Client: My target is phosphopantetheine adenylyltransferase from Nostoc punctiforme: MIAIYPGSFDPITLGHLDLIQRGSRLFERVIVAVLRNPNKTPLFSVQQRLEQIRLSTQHLPNVEVDSFDGLTVNYAQMRHAQVLLRGLRAVSDFEVELQMAHTNKTLSTQIETVFLATSNEYSFLSSSVVREIARFGGSIDHLVPPHIALDIYQCYNHNSPMLNPISTEAIPPLKNISVEREA

The starting nanobody is: DVQLVESGGGLVQPGGSLRLSCAYSGSLFSDVFFDWYRQAPGKERELVAGIGRYGGSSADSTNYADSVKGRFTISRDSAKNTVYLQMNSLKPEDTAVYYCNADAEIGDEEFEYWGQGTQVTVSS

Modelled complex:
Amino acid sequence: MIAIYPGSFDPITLGHLDLIQRGSRLFERVIVAVLRNPNKTPLFSVQQRLEQIRLSTQHLPNVEVDSFDGLTVNYAQMRHAQVLLRGLRAVSDFEVELQMAHTNKTLSTQIETVFLATSNEYSFLSSSVVREIARFGGSIDHLVPPHIALDIYQCYNHNSPMLNPISTEAIPPLKNISVEREA
Amino acid sequence: DVQLVESGGGLVQPGGSLRLSCAYSGSLFSDVFFDWYRQAPGKERELVAGIGRYGGSSADSTNYADSVKGRFTISRDSAKNTVYLQMNSLKPEDTAVYYCNADAEIGDEEFEYWGQGTQVTVSS
């Protein structure tokens, strides 16, 4: 069976990588598919994300990386895939994810959605959390692969000469922000 | 589909107060990261304040631009799916169009939404 793992992956996290590794043991092939969203200003270009994912998964011979537009079920049909692979992180995700699975089944009866429960240590980890922590100067070394951490720090720390991430969108400077935790 | 609707802007005297509201019509409100931005005439859009939850915490984290720290307070009410910006001790330099922004992540897919903006004018 061929599985599609769709997502924005902006950036890929250790939670995503855990799911990809577990999926690669269950399916003959896993296609990690970057969804292009024209209504979102990404941190990284599609090409940057494809390269980041390829570098993170190069040790997995049955993992392929691609990008697509439009409906995920149409892409899965084009790739002759039988499975949409999804992660479940928290109870709040379940209702939305189940509704999406039902909708996709309505659009294509030949494609099944398979859920993997996210490992407990990554149950609150998302790309948005990574970006928010990094945007406010926090460490993300424990949340993403090392190469991706360097790419992200370069985006938010303009004085790092070792990295110059390729991006289609400029990231605003954060010099006017003080980070405070509200109790 | 999903919309952000700002309200509460207007004309106010220096030293006065306003509360902006941003109503979010999407799902999973508590997991969405919200920002307020502003853009003064001839200036670049700048971040004013942000609110969201980090991994595992049930409490919101907030952040503020240095220029508004101590005067502005961002908050939200999950029962009303609404984010607020309480603006106190307003100054003429706070005059701008204020925009609400939402960064929503549903599964591994991301969505960004912007409101239309609400004008705040601080003038004597």

What is the site like?

Consultant: It includes basic target residues (Lys40, Arg86, Arg89, Arg131, Arg135), acidic Glu132, several serines, and hydrophobic patches at Leu35, Val96 and Val129. Every structure and binding effect here is a computational prediction rather than a measurement. Numbering is sequential along each chain, not an antibody scheme, and all swaps are in the binder.

Client: Is Glu105Val + Glu110Tyr likely to gain or lose affinity?

Consultant: Likely to lose a great deal. In CDR3, Glu105 hydrogen-bonds to the target's Ser126, Ser127 and Ser128, while Glu110 forms salt bridges with its Lys40 and Arg131. The variant cannot be placed reliably, so its contacts are unknown. The starting nanobody remains the working design.

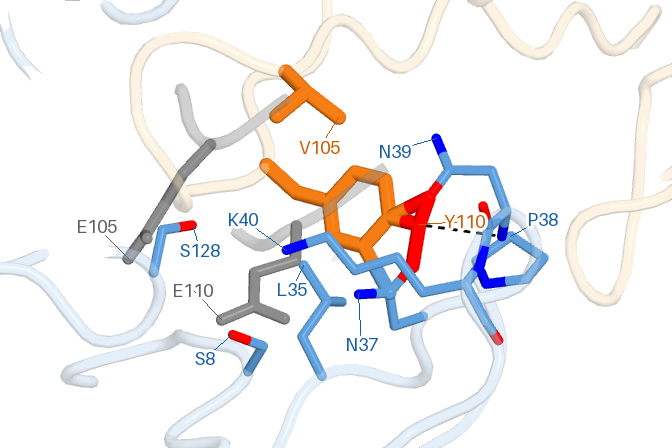
Glu105Val + Glu110Tyr near target Ser8, Lys40 and Ser128, with old side chains gray, new ones orange and target residues blue. Each close-up shows one of several predicted models, with close polar atoms joined by dashes; the text goes by what most predictions agree on, which may be fewer bonds.

Client: Suppose Asp31Asn + Asp103Glu is introduced. What happens to binding?

Consultant: Probably little change, so neither is kept. In a shifted pose, CDR1 residue 31 trades a hydrogen bond to target Ser92 for one to the Val91 backbone. The longer Glu103 in CDR3 retains the salt bridge to target Arg131 and also reaches Lys40, without evident net benefit.

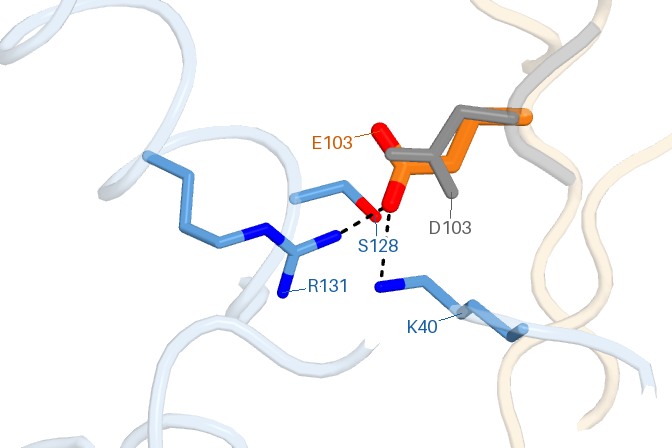
Asp103Glu with target Lys40, Ser128 and Arg131.

Client: Does Ile106Arg improve binding, or is it a liability?

Consultant: It is predicted to improve binding, and joins the working design. Ile106 in CDR3 rests against target Val96, whereas arginine only grazes Val96 and Met100, which hardly explains the gain. The shifted pose may matter more: binder Gly107 and Asp108 gain hydrogen bonds to target Arg86 and Thr72, though others are lost.

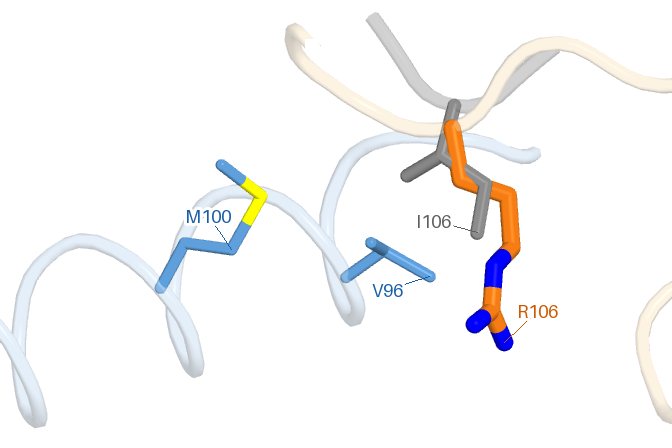
Ile106Arg with target Val96 and Met100.

Client: Would Phe33Tyr + Gly50Tyr gain or lose affinity?

Consultant: It would likely lose heavily, and is dropped. Phe33 in CDR1 lies against target Ser128, Val129 and Glu132, and Gly50 in CDR2 skims Glu132 and Phe136. There may be no room for the added bulk, but no dependable pose emerges to confirm that.

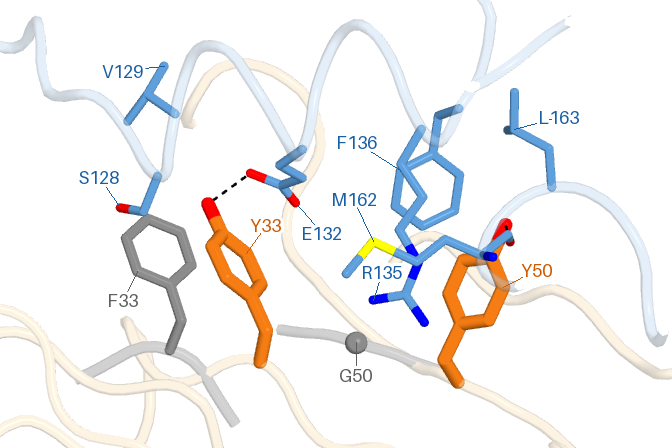
Phe33Tyr + Gly50Tyr with target Val129, Glu132 and Phe136.

Client: What would happen with Phe33Tyr + Ile51Val?

Consultant: Binding would probably weaken, so the working design stands. Tyr33 meets the same target residues as phenylalanine, and CDR2 residue 51 still only brushes target Glu132. These contacts leave the loss unexplained. Both tyrosine-33 variants suffer, hinting that the hydroxyl is unwelcome, but neither isolates it.

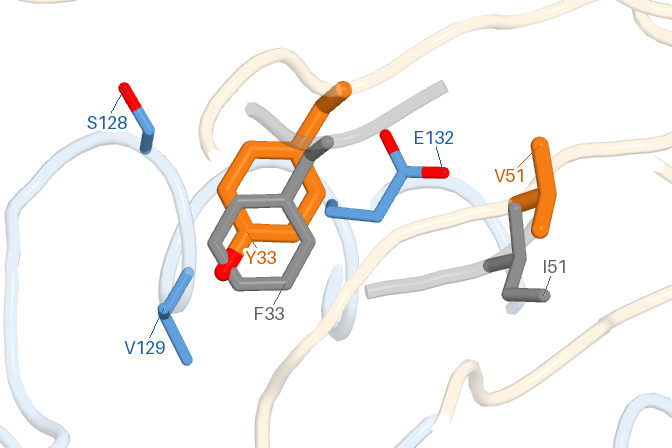
Phe33Tyr + Ile51Val with target Ser128, Val129 and Glu132.

Client: Is Arg106Lys an improvement or a liability?

Consultant: Neither; it is modelled as neutral, and arginine stays. The pose moves, but both long, positive side chains make only glancing contact with target Val96 and Met100. That suggests arginine's particular head group is not essential.

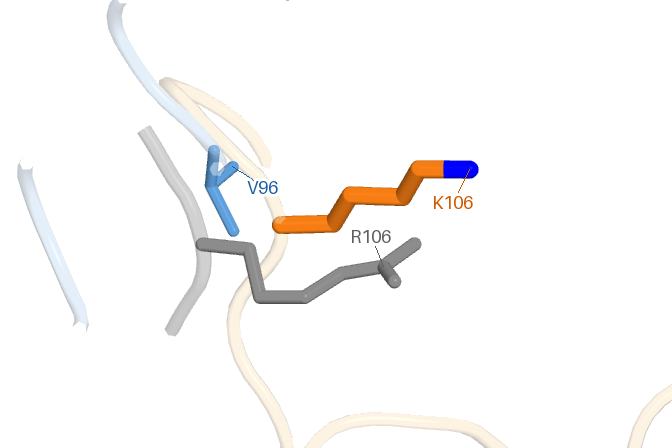
Arg106Lys with target Val96.

Client: Assess whether Asp35Val + Glu110Ser gains or loses affinity.

Consultant: It likely gains, and both swaps carry forward. Asp35 in CDR1 pairs with target Arg135 but sits near the like-charged Glu132; valine leans on Arg135 without that charge. Similarly, binder Glu110 pairs with target Arg131 but lies near Asp10; serine hydrogen-bonds to Arg131 and, through its backbone, to Ser8. Relieving repulsion may outweigh the lost salt bridges, though neither swap can be credited alone.

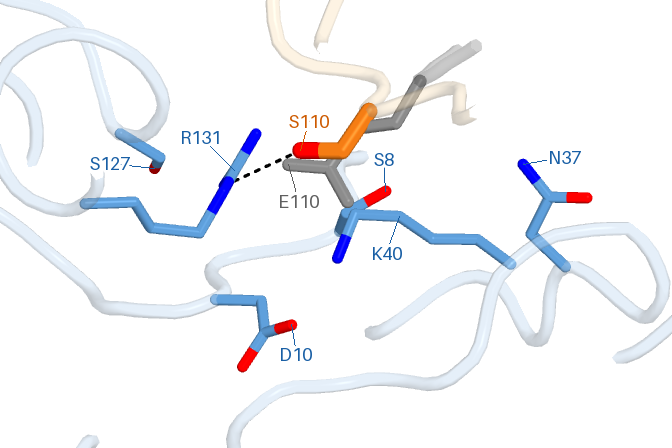
Glu110Ser with target Ser8, Asp10, Lys40 and Arg131.

Client: Suppose Ser110Leu goes in. How does binding respond?

Consultant: It would probably weaken sharply, so serine stays. Leucine touches target Ser8 and Lys40, but the hydrogen bonds to Ser8 and Arg131 disappear. The pose shifts, and binder Glu105 loses its salt bridge to Arg131. This polar spot seems poorly suited to a bulky hydrophobic group.

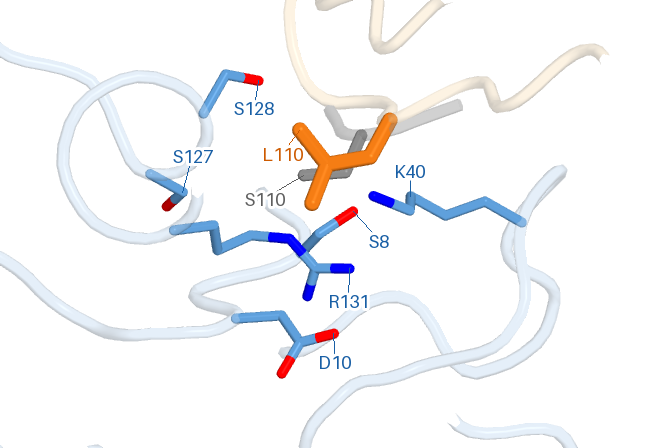
Ser110Leu with target Ser8, Lys40 and Arg131.

Client: Does Phe33Leu + Val35Ile help or hurt?

Consultant: It is a serious predicted liability, and is set aside. Leu33 still meets target Ser128, Val129 and Glu132, while Ile35 reaches Phe136 as well as Arg135. The contacts alone do not explain the drop; with the pose shifting, a poorer shape match is possible.

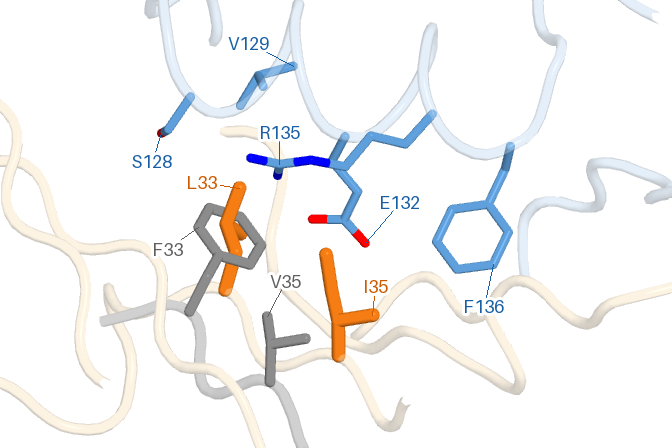
Phe33Leu + Val35Ile with target Val129, Glu132, Arg135 and Phe136.

Client: Is affinity likely to rise or fall with Phe29Tyr + Glu109Ile?

Consultant: Likely to rise, and both enter the working design. CDR1 residue 29 has no consistent target contact either way. In CDR3, Glu109 lies against target Leu35; isoleucine, plausibly a better partner for that hydrophobic side chain, adds Gly7. The pose also shifts, giving binder Asp31 a salt bridge to target Arg89 and a hydrogen bond to Ser126. The swaps' contributions cannot be separated.

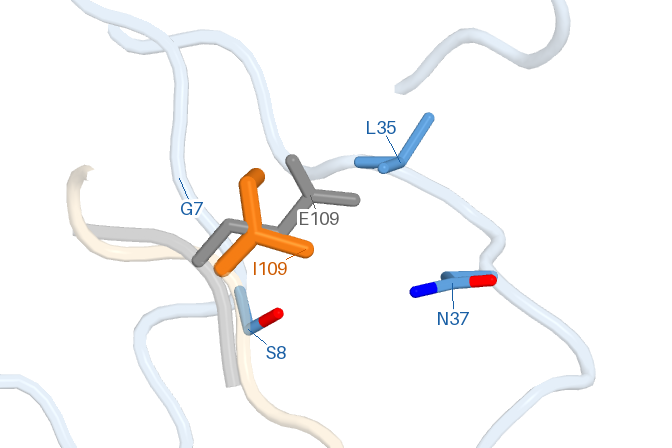
Glu109Ile with target Gly7 and Leu35.

Client: What would Val35Thr + Gly55Leu do to binding?

Consultant: Probably very little, so it is not adopted. Gly55 in CDR2 scarcely reaches the target, whereas leucine settles against its Arg89, Ala90 and Phe124. Meanwhile, the more polar Thr35 has looser contact with target Arg135 than valine does. Gains and losses may cancel.

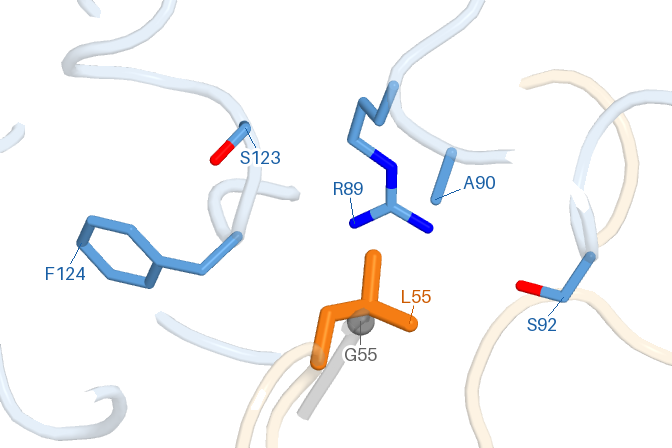
Gly55Leu with target Arg89, Ala90 and Phe124.

Client: Is Phe33Val + Gly55Ile a benefit or a liability?

Consultant: A major liability in the prediction, so neither stays. Ile55 gains contact with target Arg89, Ala90, Ser92 and Asp93, but the small Val33 keeps only Glu132, losing Ser128 and Val129. Removing the ring is a plausible cause, although a branched residue replacing glycine could also strain CDR2.

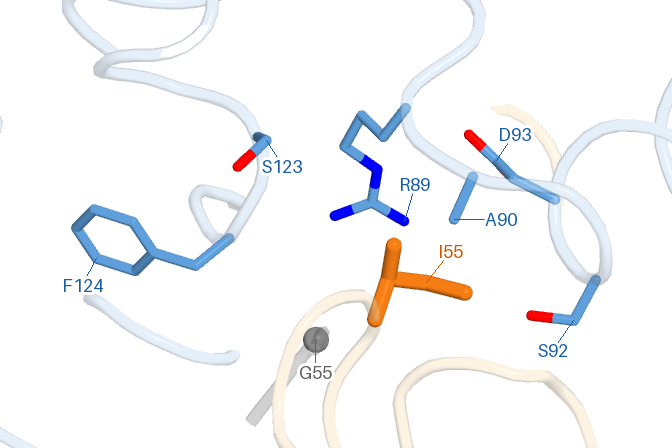
Gly55Ile with target Arg89, Ala90, Ser92 and Asp93.

Client: Does Glu112Leu stand to gain or lose affinity?

Consultant: It likely loses, so glutamate remains. Glu112 in CDR3 sits against target Lys40, while leucine merely grazes Thr41. The pose shifts, and binder Ser110 loses its Lys40 contact too. An acid probably suits that lysine's surroundings even without a salt bridge.

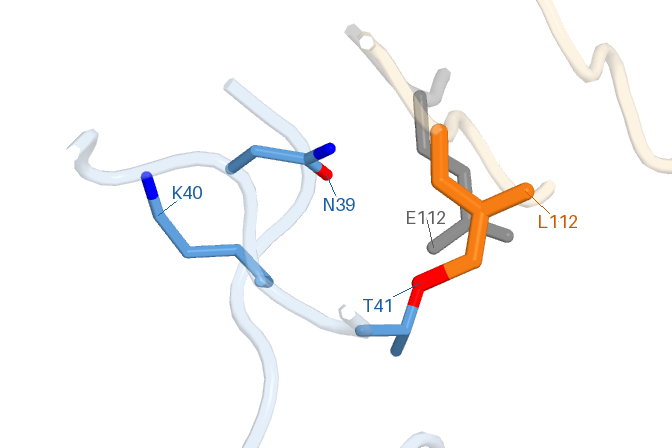
Glu112Leu with target Asn39, Lys40 and Thr41.

Client: Suppose the binder carries Asp31Leu + Phe111Asn. What follows?

Consultant: Binding would probably be much weaker, and the pair is discarded. Leu31 gives up aspartate's salt bridge to target Arg89 and hydrogen bond to Ser126. In CDR3, Asn111 hydrogen-bonds to target Asn37, which phenylalanine only brushes, but binder Glu105 loses its bridge to Arg131. Lost charge pairing may explain the drop, though either swap could contribute.

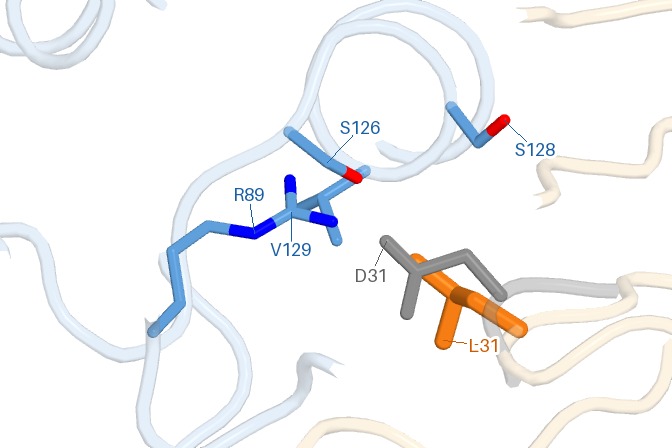
Asp31Leu with target Arg89, Ser126, Ser128 and Val129.

Client: Does Tyr54Phe improve binding or impair it?

Consultant: Neither; it is computed to be neutral, and tyrosine stays. Tyr54 in CDR2 contacts target Val129, Ala170, Ile171 and Pro172, while phenylalanine keeps only Val129. The hydroxyl and those extra contacts apparently add little.

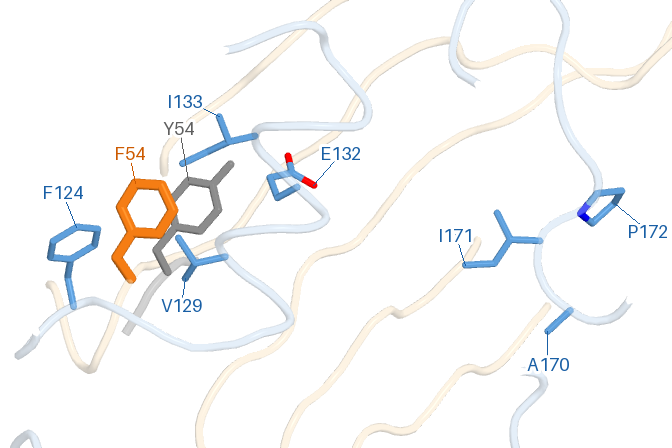
Tyr54Phe with target Val129, Ala170, Ile171 and Pro172.

Client: Would Gly55Gln + Asp103Tyr gain or lose affinity?

Consultant: It is expected to lose a lot, leaving the working design unchanged. Gln55, like glycine, makes only faint contact. Asp103 forms salt bridges with target Arg131 and Arg135; tyrosine instead lies against Ser128 and Arg131 and hydrogen-bonds to the Asp10 backbone. Binder Glu105 also loses its Arg131 bridge. These arginines seem to prefer acidic partners, though neither swap is isolated.

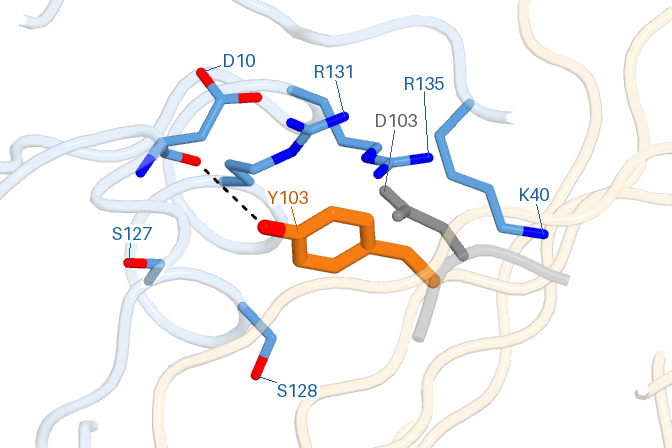
Asp103Tyr with target Asp10, Ser128, Arg131 and Arg135.

Client: Which design comes out best overall?

Consultant: The one carrying Phe29Tyr + Asp35Val + Ile106Arg + Glu109Ile + Glu110Ser. It is predicted to bind far better than the start, with a confidently modelled interface. Its sequence is: DVQLVESGGGLVQPGGSLRLSCAYSGSLYSDVFFVWYRQAPGKERELVAGIGRYGGSSADSTNYADSVKGRFTISRDSAKNTVYLQMNSLKPEDTAVYYCNADAERGDISFEYWGQGTQVTVSS

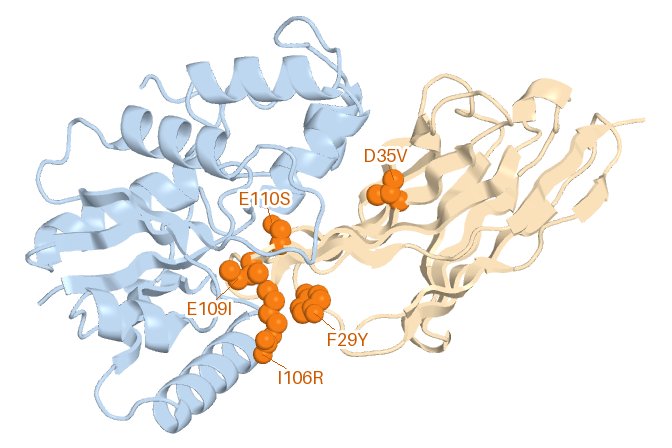
The whole final complex, with the target pale blue, the binder pale orange and side chains that differ from the start as orange spheres.

Client: What does this target want from a binder?

Consultant: The predictions favor acids facing its basic residues. Binder Asp31 pairs with target Arg89, Asp103 with Arg131 and Arg135, Glu105 with Arg131, and the unvaried Asp108 with Arg86, while Glu112 rests against Lys40. Where the target has an acid of its own nearby, they lean toward compact, uncharged binder residues: valine at 35 and a hydrogen-bonding serine at 110.

For hydrophobic contact, they favor binder Phe33 against the target's Ser128 to Glu132 stretch, and Ile109 beside its Leu35. At binder position 106, arginine and lysine serve about equally, as do tyrosine and phenylalanine at 54.

They argue against leucine at binder positions 110 and 112. Less certainly, because the evidence comes from paired swaps, they discourage replacing Phe33, adding bulk at 50, or exchanging the acids at 31, 103 and 105 for hydrophobic or aromatic groups. Matching local charge and shape appears to matter more than simply adding contacts.